Binder design review: HIT domain-containing protein

The target is a HIT domain-containing protein.

Target sequence: MDNLWAPWRAKYIEKAVKNEDSGCIFCTFPAESEDRKNLILFRGKYNFVILNAFPYNAGHLMVVPFRHTSAPEELPEEERNEHYRLVCRAVAILKNEYKPEGFNIGMNLGRVGGAGIDKHIHTHIVPRWNGDTNFMPVIGQTKVQNESPADTYRRLKPGF

Starting minibinder sequence: SLSKDEKIDLVQKTLQYAFQAAQEFVGKELSGLSDERKQAIMNEVEGELMVMRLALFKAVDKAHQ

Here is the predicted structure of the unmutated complex.
């Protein structure tokens, strides 16, 4: 899945540690009362839904357990069940709002990082249109990328 | 002057434009690189933009206490 999207950057974690504001953003953001700023669309019992701040494709979002773990098989069954229900709900909302031609859905696990973000599992949901690539959507896809995160948040929030 | 929320939105919008400009640059001016190399460059750019985002959000928070 290397061509699906980039995980959170090790450089971001490194700079946060040097500034003593370090930590896993998937732990830090849900602990704050700043959902609009942090782009959190929904808080379930065990998981939350968050937008990617720098998407290649419009509507790229993630479903993230509150539990900080690198191993999805270690999530309690109730948390895994909610996780997948939120994935399905997010797909339904994105179909309604963006009418994509398809989706890529998946996790990046393992060696991709020693960074804190890579040690906190999250499921990417990436809407796809014919002719896009993990890199090519930049060229000719300007209307998909013209929507600001604030507008995307307002558009998607009510569905959750 | 802009509200706190409007400043936050402006920061995100500005950095999103910078991200898109970097994508266009890498695609056009570095077109000879493999897709893997282009992706690695864009991963680095994303990391830098997240650091800038954090710094600017802190500045906005401080300005609005």
């Amino acid at each position: 899945m290397d061509n699906l999207w980039a995980p959170w950057r090790a450089k971001y974690i490194e700079k946060a540690v040097k500034n003593e504001d370090s930590g896993c953003i998937f732990c830090t953001f849900p602990a704050e009362s700043e959902d609009r700023k942090n782009l959190i669309l929904f808080r379930g019992k065990y998981n939350f839904v968050i937008l990617n701040a720098f998407p290649y494709n419009a509507g790229h979002l993630m479903v993230v357990p509150f539990r900080h773990t690198s191993a999805p098989e270690e999530l309690p069954e109730e948390e895994r069940n909610e996780h997948y229900r939120l994935v399905c709900r997010a797909v339904a909302i994105l179909k309604n709002e963006y009418k994509p031609e398809g989706f890529n859905i998946g996790m990046n696990l393992g060696r991709v990082g020693g960074a804190g973000i890579d040690k906190h599992i999250h499921t990417h949901i990436v809407p796809r249109w014919n002719g896009d690539t993990n890199f090519m959507p930049v060229i000719g896809q300007t209307k998909v990328q013209n929507e600001s995160p604030a507008d995307t948040y307002r558009r998607l929030k009510p569905g959750f | 002057s802009l509200s706190k929320d409007e400043k936050i939105d402006l920061v995100q919008k500005t950095l999103q434009y910078a991200f898109q400009a970097a994508q266009e640059f890498v695609g056009k001016e570095l077109s000879g690189l493999s897709d893997e190399r282009k992706q690695a460059i864009m991963n680095e750019v994303e990391g830098e933009l997240m650091v800038m985002r954090l710094a600017l959000f802190k500045a906005v928070d401080k300005a609005h206490q």

All structures and outcomes described here are computed predictions rather than experimental measurements.

1. Variant D9L+E48Q shows a predicted loss in affinity relative to the starting design. Before the edits, binder D9 forms a salt bridge with target R36 and rests against target A150, while binder E48 pairs with target K11. Both negative charges are now gone, and the variant cannot be placed reliably on the target. Lost charge pairing is a plausible cause, though the two edits are not separated. The starting design remains the current lead.

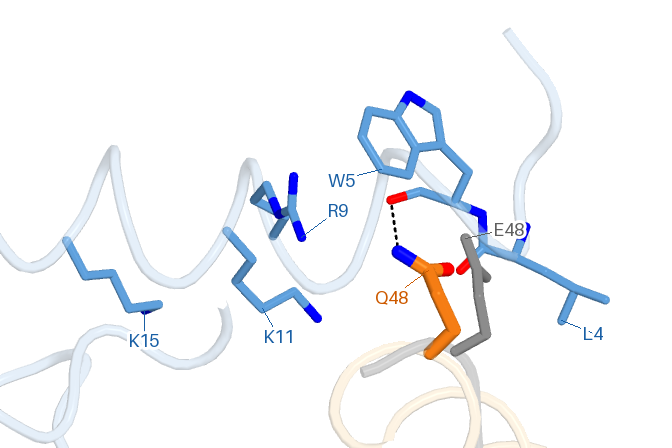
Binder edit E48Q near target R9, K11 and K15, with the old side chain in gray, the new one in orange and target residues in blue. Throughout, dashed lines are the polar contacts of just the one model drawn; the discussion ignores those that don't recur across predictions.

2. Predicted affinity following E48Y is essentially unchanged. The salt bridge to target K11 disappears, and the tyrosine only grazes target I13. The binder shifts, and its Q20 loses a hydrogen bond to the backbone of target Q145. The K11 pairing thus looks dispensable, which makes D9L the likelier cause of the previous loss. The edit is not kept.

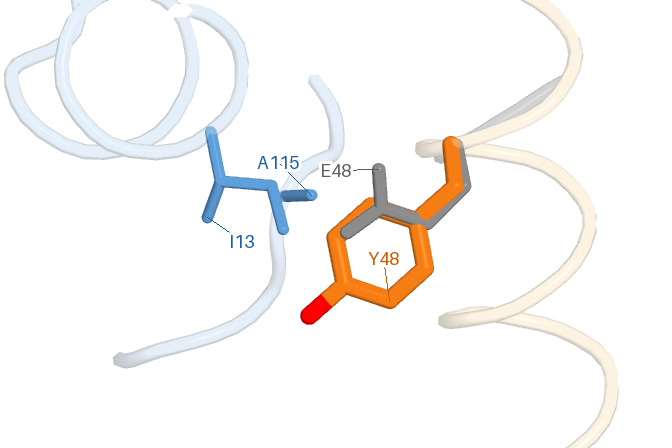
E48Y with target I13 and A115, the old binder overlaid on the new pose.

3. For binding to the target, L15K+K58R is predicted to be detrimental. In the current lead, binder L15 lies against target F54, and binder K58 makes no lasting contact. The variant has no dependable bound structure, but the cost probably comes from bringing a charged lysine into a hydrophobic contact. Neither edit is carried forward.

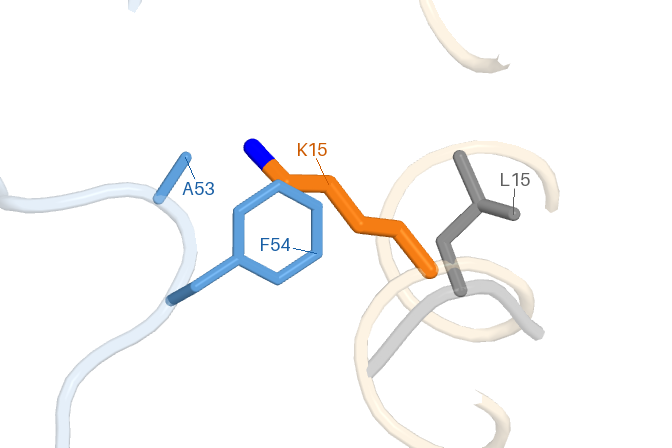
L15K beside target A53 and F54, the variant overlaid on the earlier design's pose.

4. Variant Q16F brings a large computed gain in affinity. The glutamine only brushes target A53, F54, P55 and Q145, whereas the phenylalanine settles against target P55, E147, S148 and P149. Aromatic rings stack well on prolines, so filling this site likely explains the gain. The pose shifts, adding contacts that include a salt bridge from binder K13 to target D151, while binder V51 leaves target Y12. This variant becomes the current lead.

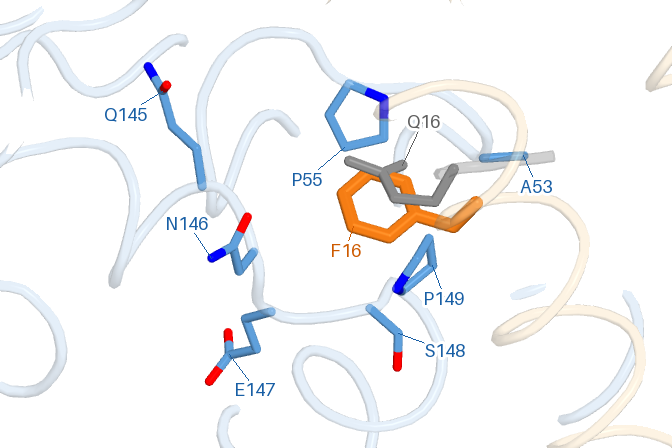
Q16F among target P55, Q145, E147, S148 and P149.

5. Modelled affinity following G27L+L49W turns out far lower. Binder L27 presses on target F135, which the glycine hardly reaches, and binder W49 meets target F54 as the leucine does. Binder Y17 even gains a hydrogen bond to the backbone of target N146. These contacts do not explain the drop, although the added bulk may be hard to accommodate. Both edits are set aside.

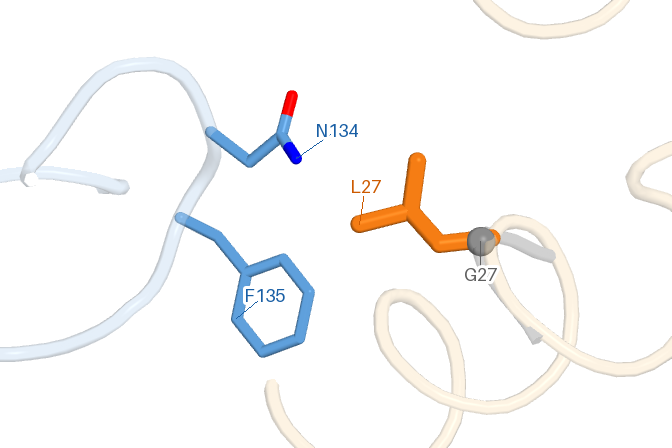
G27L near target N134 and F135, the old binder overlaid on the new pose.

6. K38Y+Q39I is expected to be detrimental to binding. Tyrosine at binder position 38 preserves the contact with target F135. Binder Q39, however, hydrogen-bonds to target Y56 and N134 and also touches F135, and isoleucine does none of this. Binder M42 and M50 also lose contact with target F135 and F54, respectively. The missing amide may contribute, but neither edit is tested alone. The current lead stands.

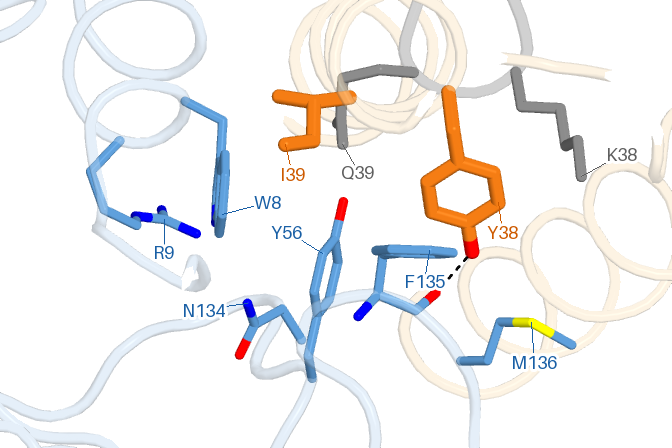
K38Y+Q39I with target Y56, N134 and F135.

7. Variant I8Y+M50F gives a predicted gain in affinity. Binder Y8 lies against target K37, as the isoleucine does. Binder M50 contacts target Y12 and F54, while F50 reaches target I13, F29 and F54, and binder E46 gains a salt bridge with target R9. A rigid ring plausibly fills this hydrophobic patch better than methionine, though the credit belongs to the pair. Both edits join Q16F in the current lead.

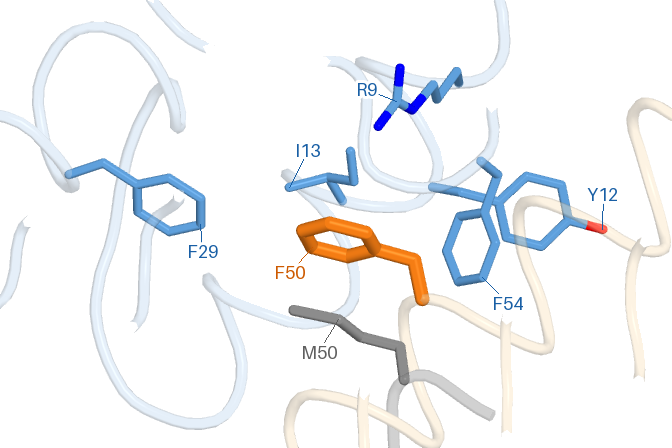
M50F among target Y12, I13, F29 and F54.

8. Computed affinity following F16Y+F19M is lower. Binder Y16 retains the phenylalanine's contacts, adds target N146 and hydrogen-bonds to the backbone of target Q145. Binder F19 spans target F54 and Y56, but methionine reaches only F54, and binder Q39 also loses its bond to Y56. Weaker packing around target Y56 is a reasonable reading, although a cost from the new hydroxyl cannot be excluded. The current lead keeps both phenylalanines.

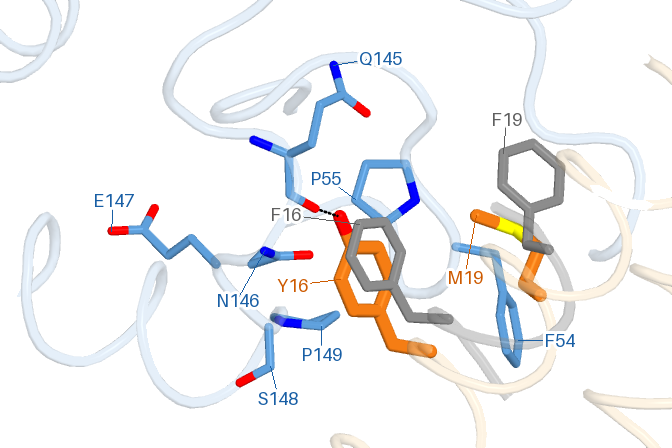
F16Y+F19M with target F54, P55 and the stretch from Q145 to P149.

9. For predicted binding, E24M+N43Y is detrimental. Binder E24 only skims target P137, and methionine there finds no steady partner. Binder N43 sits against target A6 and W8, while the tyrosine exchanges W8 for target Y12. The hydrogen bond from binder Q39 to target Y56 is again lost, which may matter, but the contacts give no clear cause. Neither edit is kept.

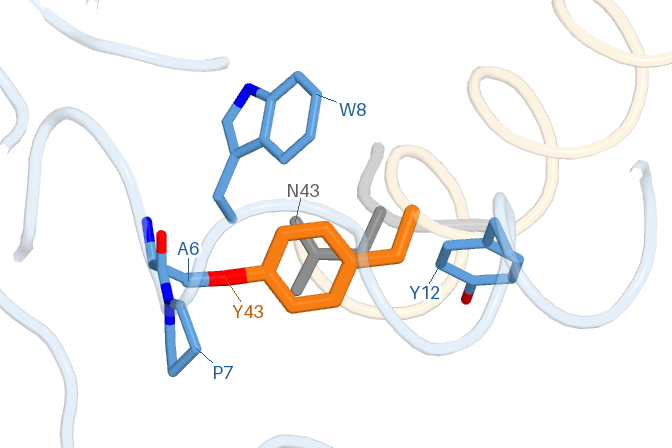
N43Y near target A6, P7, W8 and Y12.

10. Variant Q12N+K13D yields a modelled gain in affinity. Binder Q12 bonds to the backbone of target A53 and touches target P149; the shorter asparagine bonds to the backbone of target K37 and touches target L39. Binder K13 merely rests on target S148, whereas aspartate adds hydrogen bonds to S148 and the backbone of target A150. Short hydrogen-bond acceptors suit the start of a helix, where backbone NH groups are exposed, and that may help here. Both edits enter the current lead.

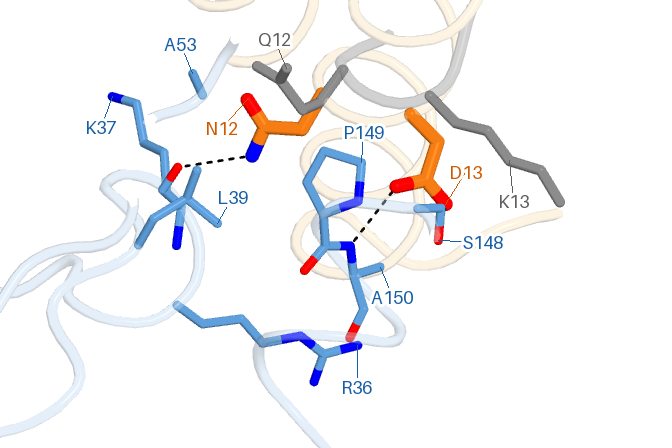
Q12N+K13D with target K37, L39, A53, S148 and A150.

11. Affinity following D13V+M42Y is predicted to fall. Valine stays against target S148, but its side chain cannot make the aspartate's hydrogen bonds. At binder position 42, methionine's contact with target F135 gives way to a tyrosine contact with target Y56, and binder D9 loses its salt bridge with target R154. The lost polar contacts could account for the result, as could the move away from F135. The current lead is retained.

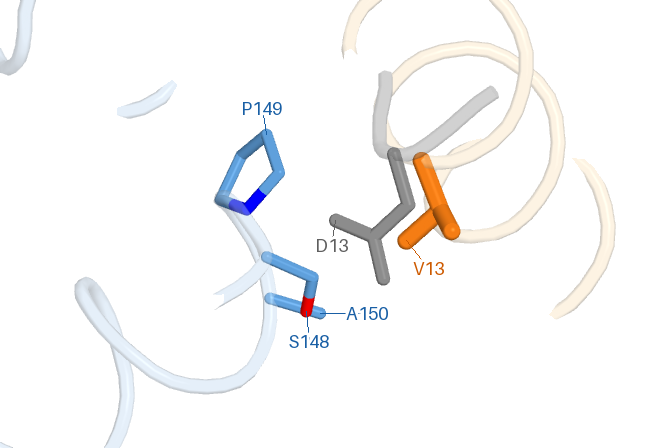
D13V beside target S148, P149 and A150.

12. G27Q+L54Q is about neutral for computed binding. Binder Q27 makes no lasting contact, and binder Q54 only grazes target F29, where leucine lies against both A16 and F29. Binder Q23 and Q39 lose hydrogen bonds to target N134, and binder K28 leaves target P137. These contacts appear to contribute little in this setting. The edits are not adopted.

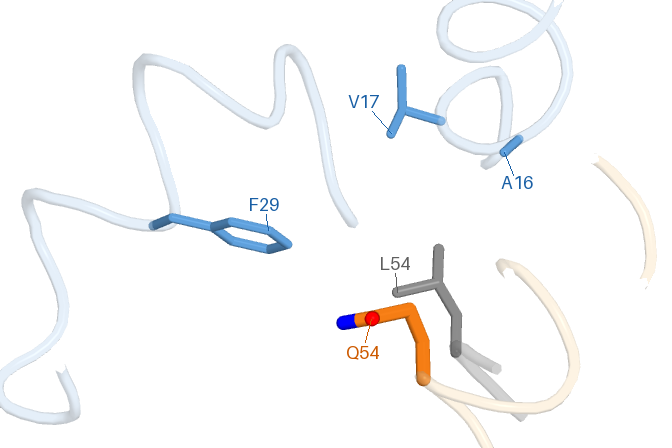
L54Q near target A16, V17 and F29.

13. Variant D13N+E48G shows no appreciable change in predicted affinity. Binder N13 gives up the hydrogen bond to target S148 but keeps the one to the backbone of target A150, and it touches S148 and P149. This suggests that the backbone bond matters more than a negative charge. Binder position 48 has no steady contact before or after the edit. The current lead stays as it is.

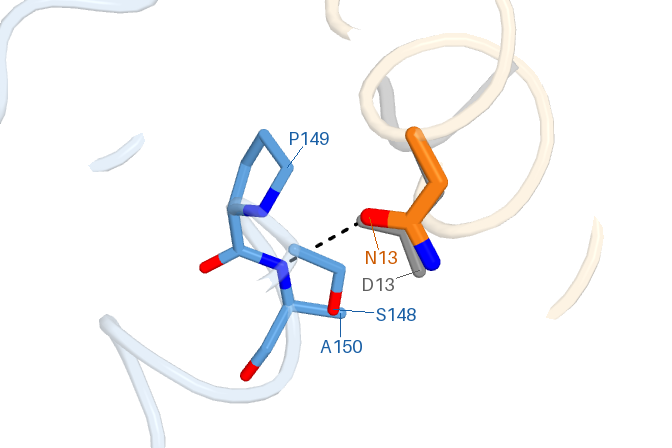
D13N with target S148, P149 and A150.

14. Modelled affinity following F16L turns out lower. Leucine still reaches target P55 and P149 and adds F54, but it loses E147 and S148. The binder contacts with target N134 and P137 that also disappear are those lost without penalty in variant 12. The likelier cause is therefore local, with a branched side chain covering this site less well than a flat ring. Binder F16 stays.

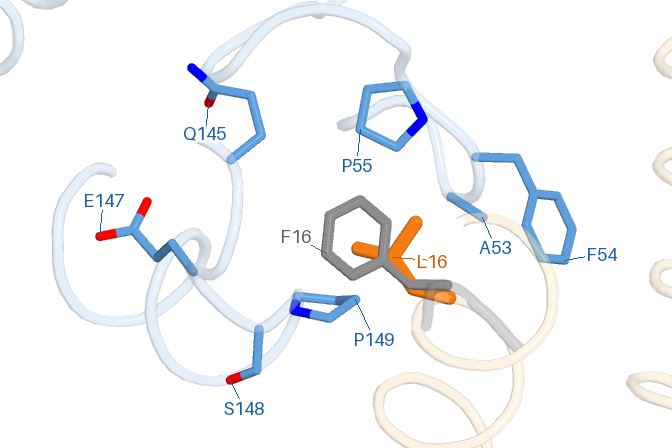
F16L among target F54, P55, E147, S148 and P149.

15. For binding to the target, D5L+D13N is predicted to be roughly neutral. Binder D5 sits close to the like charge of target E34. Leucine removes that pairing and still touches target R36, so any repulsion seems minor. Binder N13 again holds the backbone bond to target A150, consistent with variant 13. Neither edit is carried forward.

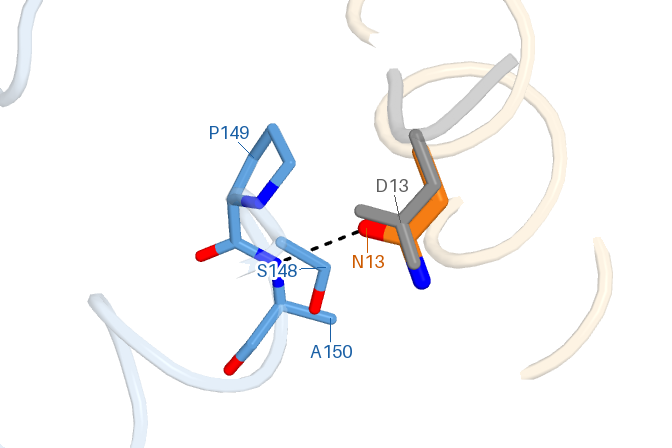
D13N beside target S148, P149 and A150.

16. Variant N12E+Q20N produces a large computed loss in affinity. Binder E12 abandons the asparagine's contacts with target K37 and L39 and lies against target P149 and A150. The pose shifts, and binder D13 loses its backbone bond to A150. Binder N20 preserves the bond to the backbone of target Q145 and touches target V144. The longer, charged residue at position 12 is the stronger suspect, though it is not tested alone. The current lead stands.

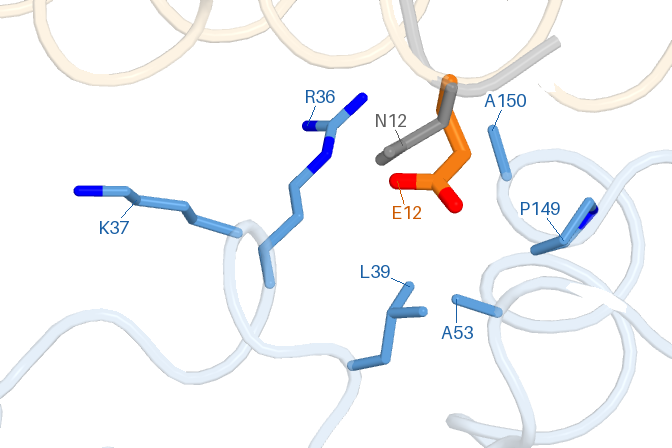
N12E among target K37, L39, P149 and A150.

17. Predicted affinity following D5P is about the same. Proline keeps the contact with target R36 and removes the like charge near target E34. Binder Q23 gains a contact with target F135, while binder K28 leaves target P137. Proline is often tolerated in the first turn of a helix, which may be why it costs so little here. The edit is not kept.

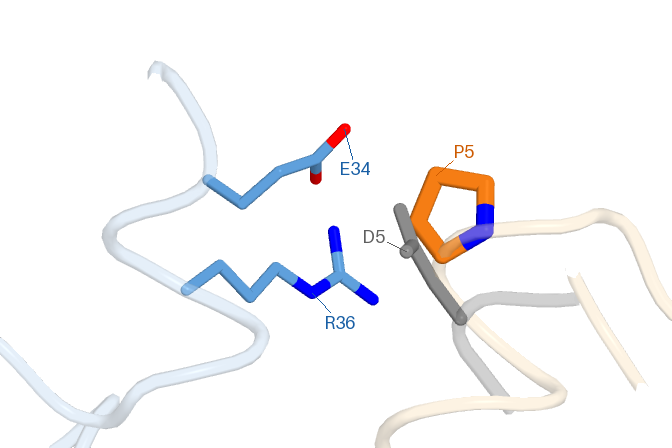
D5P near target E34 and R36.

The best design overall is variant 10, which carries I8Y+Q12N+K13D+Q16F+M50F. It is predicted to bind far better than the starting design, and its interface is modelled with confidence.

Final sequence: SLSKDEKYDLVNDTLFYAFQAAQEFVGKELSGLSDERKQAIMNEVEGELFVMRLALFKAVDKAHQ

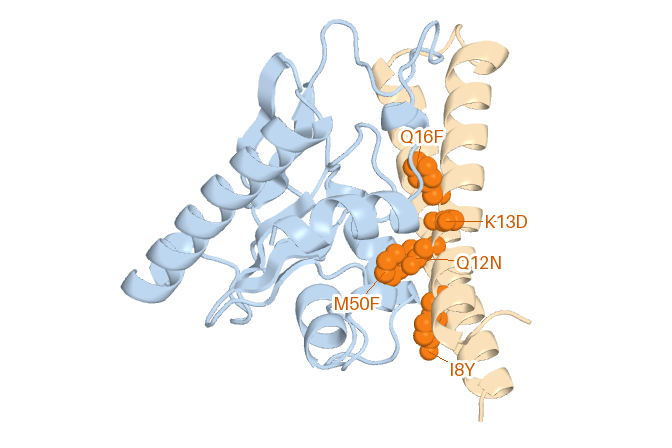
The whole final complex, with the target in pale blue, the binder in pale orange and side chains that differ from the start as orange spheres.

The predictions favor a hydrophobic center built around target F54. The clearest preference is for phenylalanine at binder position 16, against target P55 and P149, where it does better than leucine and far better than glutamine. Binder L15, F19, L49 and F50 surround target F54, with F19 extending to target Y56 and F50 to target I13, I25 and F29. The evidence for binder F50 is shared with Y8, which lies along target K37.

Beside that center, the predictions favor short polar side chains that reach the target's backbone: asparagine at binder position 12 for target K37, and aspartate or asparagine at position 13 for target A150. Paired edits also support keeping binder D9 opposite target R36 and R154, binder Q39 bonded to target Y56, and binder M42 against target F135. Binder positions 5, 48 and 54 accept the substitutions in the neutral variants without a predicted benefit.

The changes to avoid, each inferred from a pair of edits, are a hydrophobic residue at binder position 9, 13 or 39, lysine at 15 and glutamate at 12. The largest predicted losses come from N12E+Q20N and G27L+L49W, and the latter shows that added bulk and extra contacts do not by themselves improve predicted binding.